Scientist: The binder, an antibody Fv, covers a patch of strands and adjoining loops on UPF0250 protein CMP07_13270 from Gammaproteobacteria.

The target sequence is: MNIKLDTEGALEFPCRYPVKAMTHARERALDQVITAIANQGADPDRASVTVRPSRNGRFQSITVEVHAQSRTQLESVYSSLRALDVVVMTL

The starting design is: VH: QVQLVQSGAEVKKPGASVKVSCKASGYTFTDYNINWVRQATGQGLEWMGWMDPENGGTGYAQKFQGRVTMTRNTSISTAYMELSSLRSEDTAVYYCARGMGEGLVWSDFILEVWGQGTTVTVSS VL: QSVLTQPPSVSAAPGQKVTISCSGSSSNVGGELFYWYQQLPGTAPKLLIYSNSYRASGIPDRFSGSKSGTSATLGITGLQTGDEADYYCGTPLDLSTRTAVFGGGTKLTVL

Predicted structure:
């Protein structure tokens, strides 16, 4: 993970940031996650998407890189993801 | 068929210990944490702790620290809960329960399969 | 003392809807995940809802769950006499220590 930090160790914006969402394993989960990110203007990179299923396949981890212009935008991405019923938690 | 079958009812005197067994069948025993939950007559559910059968790791509720021991025998797919220095307040039904086993920490607390319960009565 | 607060009892007539609340605080909800269990008289608890709104296998859709902030709600529509039971919410208290907590329980009476 190659995240740029400023001289005080805080995120430097704009940046590419790997957003991770733990979701239920539903057919539309990825589309819902991507749409939620895009609605916040954070330009989700579909080519960066990775999906890792849980041991019994009832959950999955979705990781997608986003282009965040500010801390406020990144926070709005996380808030939007947590509002989705399919999302169990964000990291 | 996934099942947890517990040992039979126990009657104990104050100061004694009790060891309740919980035999698992129908799944890979070492892939799923076992939690123990008790319920006194007419009272709510009280979480006691968890045990990881893969490595024997445990975590106990503070109230039971020093009095409870949770163990297993993987060769017979059986979990155990032992409560020592029994008091009348320990009179309760004791349940074992299995998490969802998804390999995620939070899924260990989603108690999907329950044993039938073991009544422990502590009286003089 | 429970860190999750439920009303001690609720009641409604057959065919009606009832809701059961579960109130936590920001300090005791790791990840804001709520679970619901049904306990019929004389039986072990049964998982109804996990991850706030997801029904466990075999649970009819007249049971529903939702969350708002640090509070959760179990909804039951089309009440049946067989729904008369105790209902418990639960949540992980602290995921780093792998500890959990139950609410005090709510007795549902179907009149």
């Amino acid at each position: 993970m190659n995240i740029k930090l400023d001289t005080e160790g805080a995120l430097e914006f704009p940046c590419r940031y790997p957003v991770k969402a733990m979701t239920h394993a539903r057919e539309r989960a990825l589309d819902q996650v991507i749409t939620a990110i895009a609605n916040q203007g954070a330009d989700p990179d579909r080519a960066s998407v990775t999906v890792r299923p849980s041991r019994n396949g009832r959950f999955q981890s979705i990781t997608v890189e986003v282009h965040a212009q500010s801390r406020t935008q990144l926070e709005s991405v996380y808030s939007s993801l947590r509002a989705l019923d399919v999302v169990v938690m964000t990291l | 068929q996934v099942q947890l079958v517990q040992s039979g009812a126990e009657v104990k005197k104050p100061g004694a210990s009790v060891k309740v067994s919980c035999k698992a069948s129908g799944y890979t025993f070492t892939d799923y944490n076992i939690n123990w939950v008790r319920q006194a007559t007419g009272q709510g559910l009280e979480w006691m702790g968890w045990m990881d059968p893969e490595n024997g790791g445990t975590g106990y509720a503070q109230k039971f620290q020093g009095r409870v021991t949770m163990t297993r025998n993987t060769s017979i797919s059986t979990a155990y809960m032992e409560l020592s220095s029994l008091r009348s307040e320990d009179t309760a039904v004791y349940y074992c329960a299995r998490g969802m086993g998804e390999g995620l920490v939070w899924s260990d607390f989603i108690l999907e399969v329950w044993g039938q319960g073991t009544t422990v009565t502590v009286s003089s | 003392q429970s860190v999750l607060t439920q009303p001690p009892s609720v009641s409604a007539a057959p065919g009606q809807k009832v809701t059961i609340s579960c109130s936590g605080s920001s300090s005791n909800v790791g990840g804001e995940l709520f679970y619901w269990y049904q306990q019929l008289p004389g039986t072990a608890p049964k998982l109804l809802i996990y991850s706030n709104s997801y029904r466990a296998s075999g649970i009819p859709d007249r049971f529903s769950g939702s969350k708002s902030g640090t509070s959760a709600t179990l909804g039951i529509t089309g009440l049946q006499t067989g729904d008369e039971a105790d209902y418990y919410c639960g949540t992980p208290l602290d995921l780093s220590t792998r500890t959990a907590v139950f609410g005090g329980g709510t007795k549902l009476t179907v009149l």

Colleague: The structures and the effects on binding all come from computation, not measurement. Numbering is sequential along each chain; H: and L: mark the heavy and light chains, and target residues have no prefix. Each variant builds on the baseline, the best design so far.

Scientist: What happens with H:Gly103Gln/H:Glu112Trp/L:Tyr54Leu?

Colleague: H:Gly103 grazes Arg55, H:Glu112 forms a salt bridge with Arg58, and L:Tyr54 rests against His24, Arg26 and Asp85. The variant scores far below the baseline and has no reliable pose. Losing the salt bridge may contribute, but the effects cannot be separated.

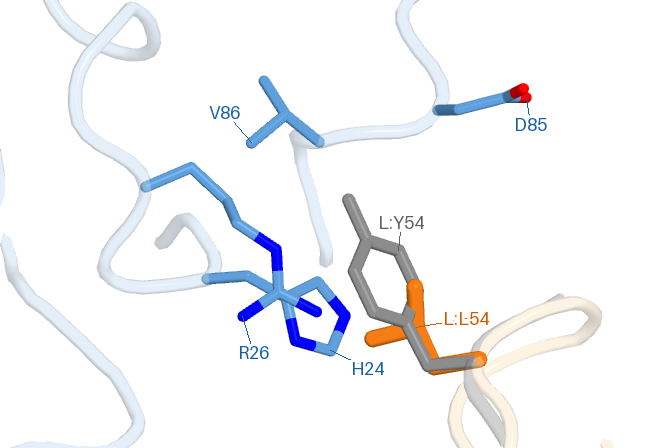
L:Tyr54Leu is overlaid on the earlier pose, old side chain gray and new orange, with target His24, Arg26, Asp85 and Val86 in blue. Throughout, dashed lines are the polar contacts of just the one model drawn; the text goes by what most predictions agree on, which may be fewer bonds.

Scientist: And H:Gly101His/L:Tyr54His?

Colleague: The H:Gly101 backbone hydrogen-bonds to Arg55 and Asn56, and L:Tyr54 packs as before. Predicted affinity is much lower, and the placement is uncertain. Histidine might crowd the loop where glycine fits, though either change could be responsible.

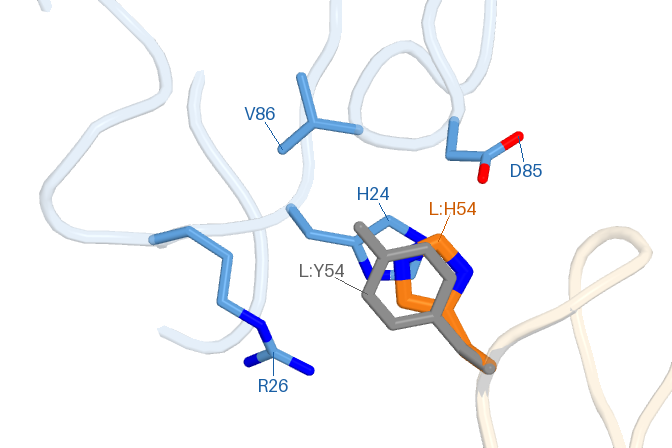
L:Tyr54His is overlaid on the earlier pose beside His24, Arg26, Asp85 and Val86.

Scientist: What about H:Gly103Lys alone?

Colleague: Replacing this glycine at the edge of Arg55 leaves the prediction about level, so the baseline stays. Lysine lies against the like-charged Arg55, H:Asp31 gains a salt bridge to that arginine, and H:Met100 and H:Glu102 lose backbone hydrogen bonds. Gains and losses may cancel.

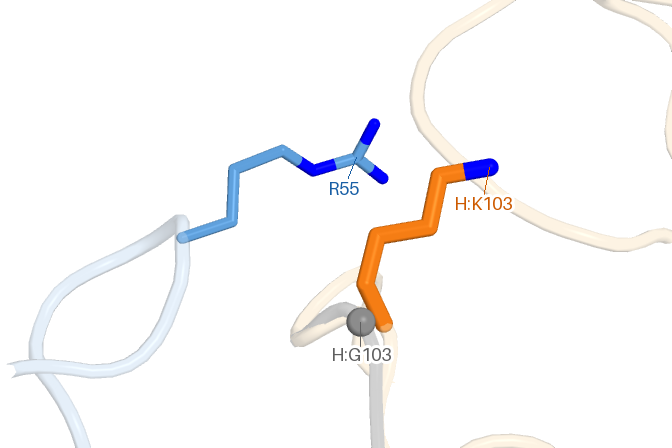
H:Gly103Lys is shown with Arg55.

Scientist: How does H:Tyr32Thr/H:Trp106Ile fare?

Colleague: H:Tyr32 hydrogen-bonds to Asn56, while H:Trp106 covers Phe59, Val88 and Met89. The variant scores about the same and is not kept. Neither new residue holds a steady contact, and L:Tyr54 leaves Asp85. The contacts do not explain why this costs so little.

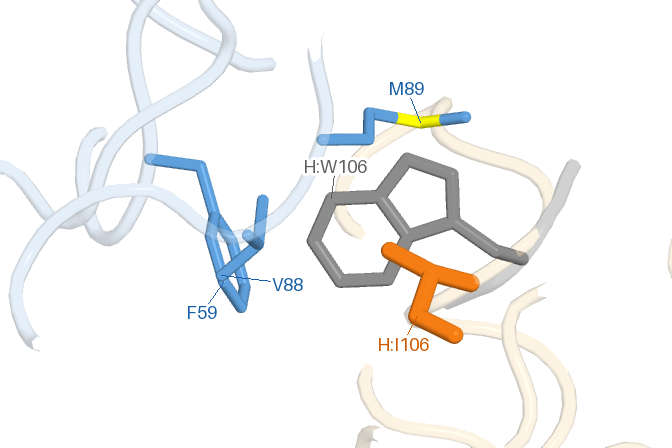
H:Trp106Ile is shown with Phe59, Val88 and Met89.

Scientist: And H:Leu104Phe/H:Trp106Ile?

Colleague: H:Leu104 touches Met22 and Phe59, adjoining the tryptophan's patch. This pair comes out ahead in the prediction and becomes the baseline. Phenylalanine keeps leucine's contacts and reaches Val88 and Met89, which isoleucine also touches. H:Val105 now meets Met89, and L:Ser51 hydrogen-bonds to His24. The ring plausibly covers this hydrophobic strand surface more fully.

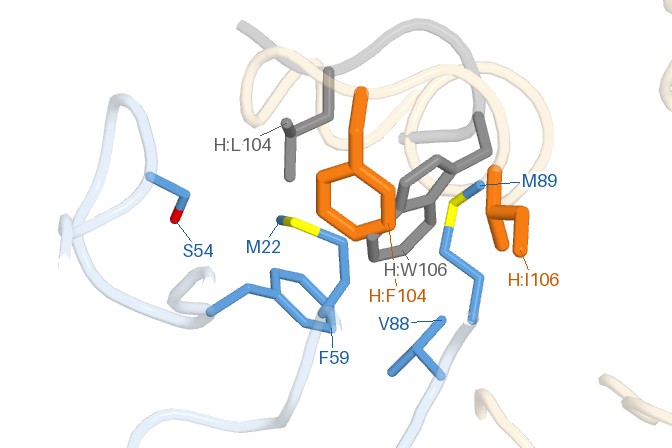
H:Leu104Phe/H:Trp106Ile is shown with Met22, Ser54, Phe59, Val88 and Met89.

Scientist: What does H:Phe104Leu do from there?

Colleague: It takes the ring off Met22, Phe59, Val88 and Met89, and is predicted to destabilize the complex greatly. No dependable pose emerges. This isolates the value of phenylalanine, at least alongside H:Ile106, and it stays.

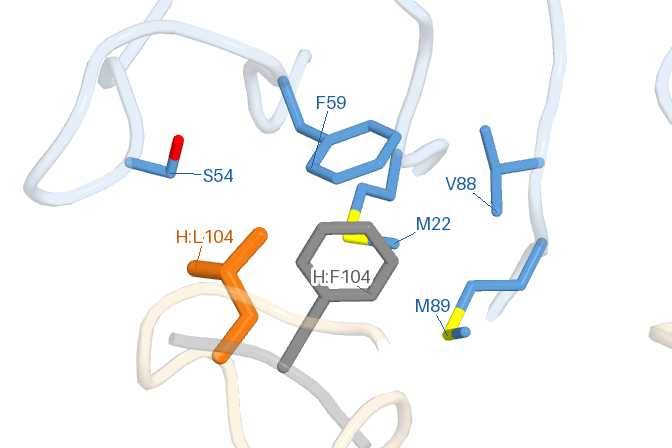
H:Phe104Leu is shown with Met22, Ser54, Phe59, Val88 and Met89.

Scientist: What about H:Glu102Asp?

Colleague: H:Glu102 nestles into the target loop, hydrogen-bonding to Ser54 and the backbones of Arg55, Asn56 and Gly57, pairing with Arg58 and touching Phe59. The variant is far less likely to bind, by the model, and cannot be placed reliably. Aspartate keeps the charge but is one carbon shorter, so reach probably matters.

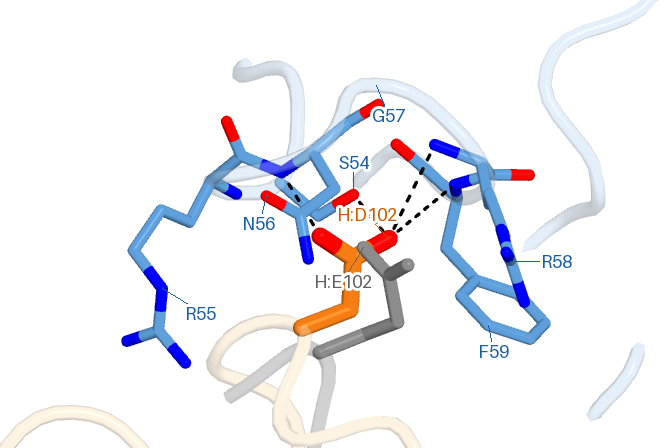
H:Glu102Asp is shown with the target stretch from Ser54 to Phe59.

Scientist: And H:Gly101Ala/H:Glu102Arg?

Colleague: The glycine backbone bonds to Arg55, beside that glutamate network. The pair falls far behind in the prediction, with no settled pose. Arginine could repel Arg58, although alanine's added methyl may also interfere.

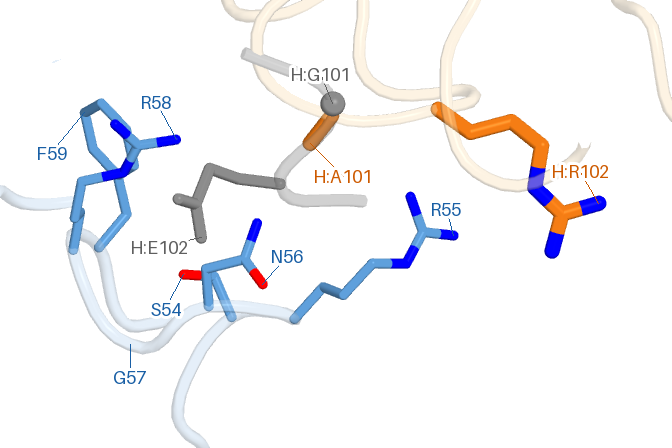
H:Gly101Ala/H:Glu102Arg is overlaid on the earlier pose beside Ser54 through Phe59.

Scientist: How about H:Phe104Met/H:Val105Met/L:Tyr54Leu?

Colleague: H:Phe104 spans the hydrophobic patch, H:Val105 touches Met89, and L:Tyr54 meets His24, Arg26 and Asp85. Predicted affinity is far lower, and no new contacts can be trusted. Removing both rings may cost broad packing surfaces, but no single change is isolated.

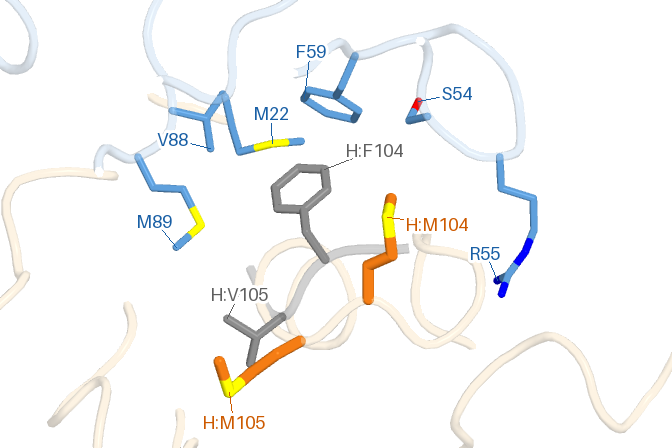
H:Phe104Met/H:Val105Met is overlaid on the earlier pose near Met22, Phe59, Val88 and Met89.

Scientist: What does L:Tyr54Arg do alone?

Colleague: It replaces the ring against His24, Arg26 and Asp85, and scores below the baseline. Arginine still touches His24 but sits close to Arg26, suggesting charge repulsion. H:Phe104 also trades Val88 and Met89 for Ser54 and Gln60, and H:Met100 loses Phe59.

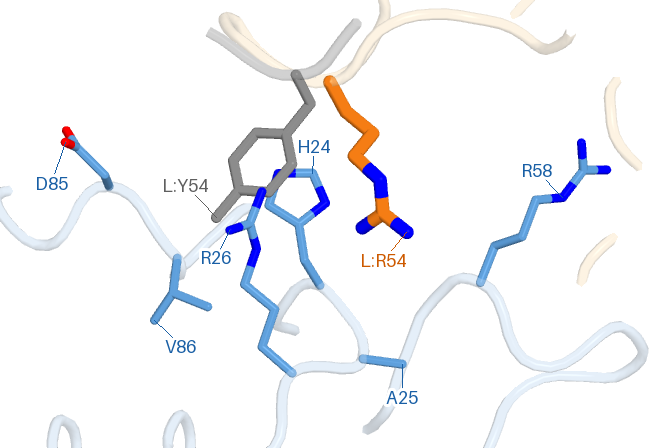
L:Tyr54Arg is shown with His24, Arg26, Arg58 and Asp85.

Scientist: And H:Ile106Trp/H:Ser107Thr/L:Ser51Thr?

Colleague: H:Ile106 touches Val88 and Met89, H:Ser107 has no lasting contact, and L:Ser51 bonds to His24. Together the changes are predicted to stabilize the complex, and all enter the baseline. The restored tryptophan adds Phe59, which H:Thr107 also meets. L:Thr51 keeps the hydrogen bond while leaning on His24 and Val88. H:Phe104 exchanges Val88 and Met89 for Ser61, and H:Val105 loses Met89. The larger ring and extra methyl groups may improve packing, though the credit belongs to the set.

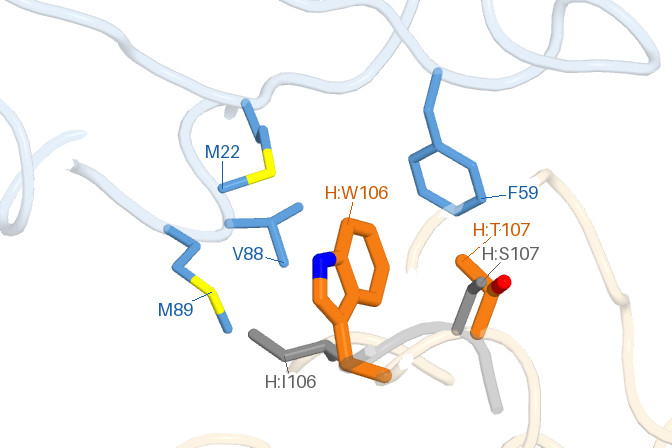
H:Ile106Trp/H:Ser107Thr is shown with Met22, Phe59, Val88 and Met89.

Scientist: What happens with H:Phe104Ile/L:Tyr54Asp?

Colleague: Here phenylalanine contacts Met22, Phe59 and Ser61, and tyrosine contacts His24 and Arg26. The variant scores far below the baseline. Aspartate gains a hydrogen bond to His24 and a salt bridge to Arg26, but isoleucine retains only Met22, and L:Thr51 loses its His24 bond. The new polar contacts apparently cannot offset the losses.

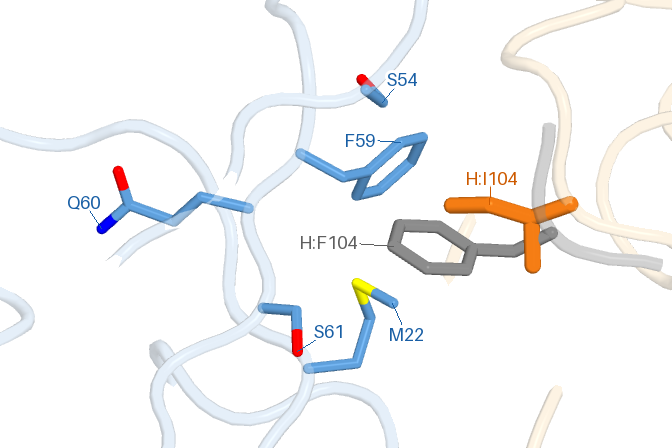
H:Phe104Ile is shown with Met22, Ser54, Phe59, Gln60 and Ser61.

Scientist: What about L:Tyr50Gln?

Colleague: This framework tyrosine lies against His24 and Phe59. Predicted affinity is higher with glutamine, which joins the baseline. It only brushes His24 and Arg58, but H:Trp106 gains Met22, and L:Glu32 gains a salt bridge with Arg82 on a target helix. A smaller side chain may let the antibody settle better elsewhere.

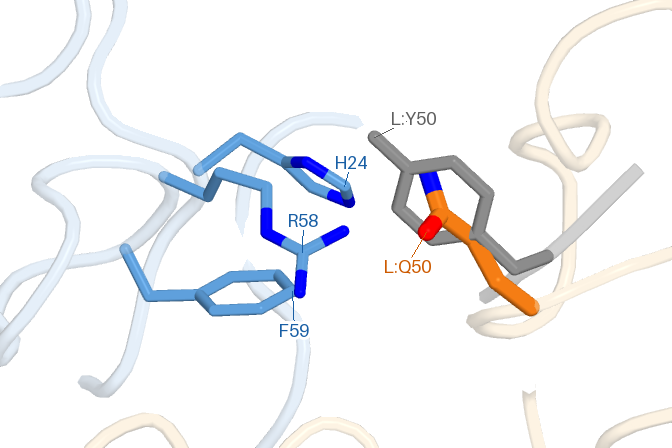
L:Tyr50Gln is shown with His24, Arg58 and Phe59.

Scientist: And H:Gly103Pro?

Colleague: The glycine makes only glancing contact with Arg55. Proline comes out far behind in the prediction, without a credible pose. Since lysine is tolerated in the starting design, the likely problem is proline's restricted backbone rather than simply having a side chain.

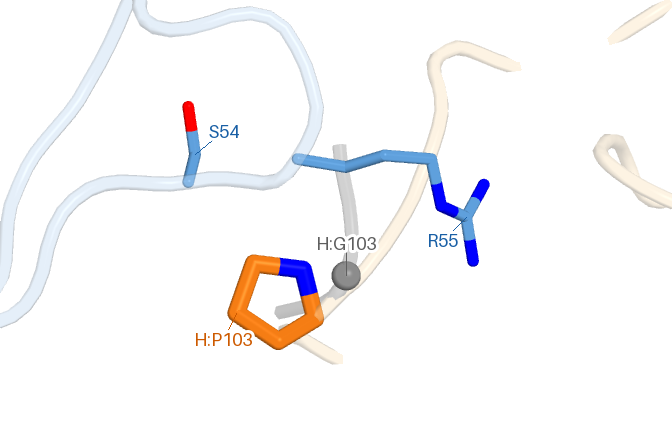
H:Gly103Pro is overlaid on the earlier pose beside Ser54 and Arg55.

Scientist: How does H:Trp106Phe/L:Glu32Tyr/L:Leu95Val fare?

Colleague: H:Trp106 covers Met22, Phe59, Val88 and Met89. L:Glu32 pairs with Arg82, touches Met89 and hydrogen-bonds to Thr90, while L:Leu95 rests on Met89. The variant is less likely to bind, by the model. Phenylalanine keeps the tryptophan's partners, but tyrosine retains only packing against Arg82, valine scarcely reaches Met89, and H:Phe104 loses Met22. The lost polar bonds are a plausible cause, though not an isolated one.

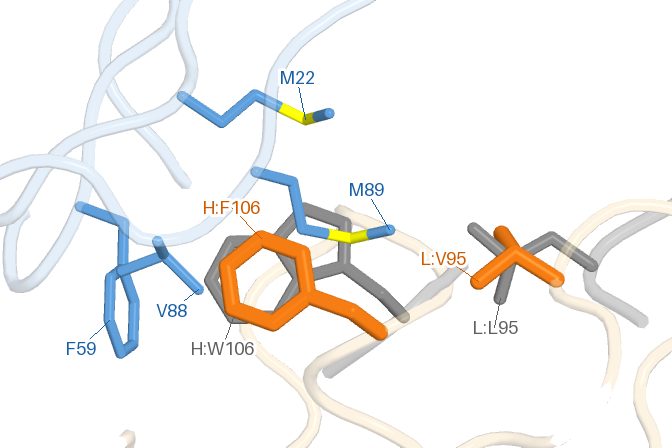
H:Trp106Phe/L:Leu95Val is shown with Met22, Phe59, Val88 and Met89.

Scientist: Which design is best overall?

Colleague: The one carrying H:Leu104Phe/H:Ser107Thr/L:Tyr50Gln/L:Ser51Thr scores far above the start, with a confidently predicted interface.

Its sequence is: VH: QVQLVQSGAEVKKPGASVKVSCKASGYTFTDYNINWVRQATGQGLEWMGWMDPENGGTGYAQKFQGRVTMTRNTSISTAYMELSSLRSEDTAVYYCARGMGEGFVWTDFILEVWGQGTTVTVSS VL: QSVLTQPPSVSAAPGQKVTISCSGSSSNVGGELFYWYQQLPGTAPKLLIQTNSYRASGIPDRFSGSKSGTSATLGITGLQTGDEADYYCGTPLDLSTRTAVFGGGTKLTVL

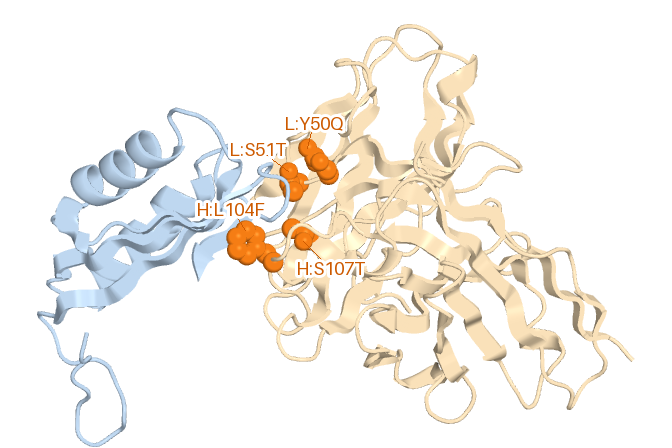
The final complex shows the target in pale blue and the binder in pale orange, with side chains that differ from the start as orange spheres.

Scientist: So what does this target want from a binder?

Colleague: The predictions favor a heavy-chain CDR3 that grips both loop and strands: the full reach of H:Glu102 for the loop around Arg58, and the aromatic H:Phe104 over Met22 and Phe59. H:Trp106, H:Thr107 and L:Thr51 are favored as a set around Phe59, Val88 and His24, and L:Gln50 is preferred to the bulkier tyrosine. The best design also keeps L:Tyr54 against His24 and Arg26, H:Gly101 beside Arg55, and the acidic H:Glu112 and L:Glu32 facing Arg58 and Arg82, though the glycine and these acids are never changed alone. The predictions argue against shortening H:Glu102, replacing H:Phe104 with an aliphatic residue, putting proline in place of H:Gly103, or bringing positive charge next to Arg26.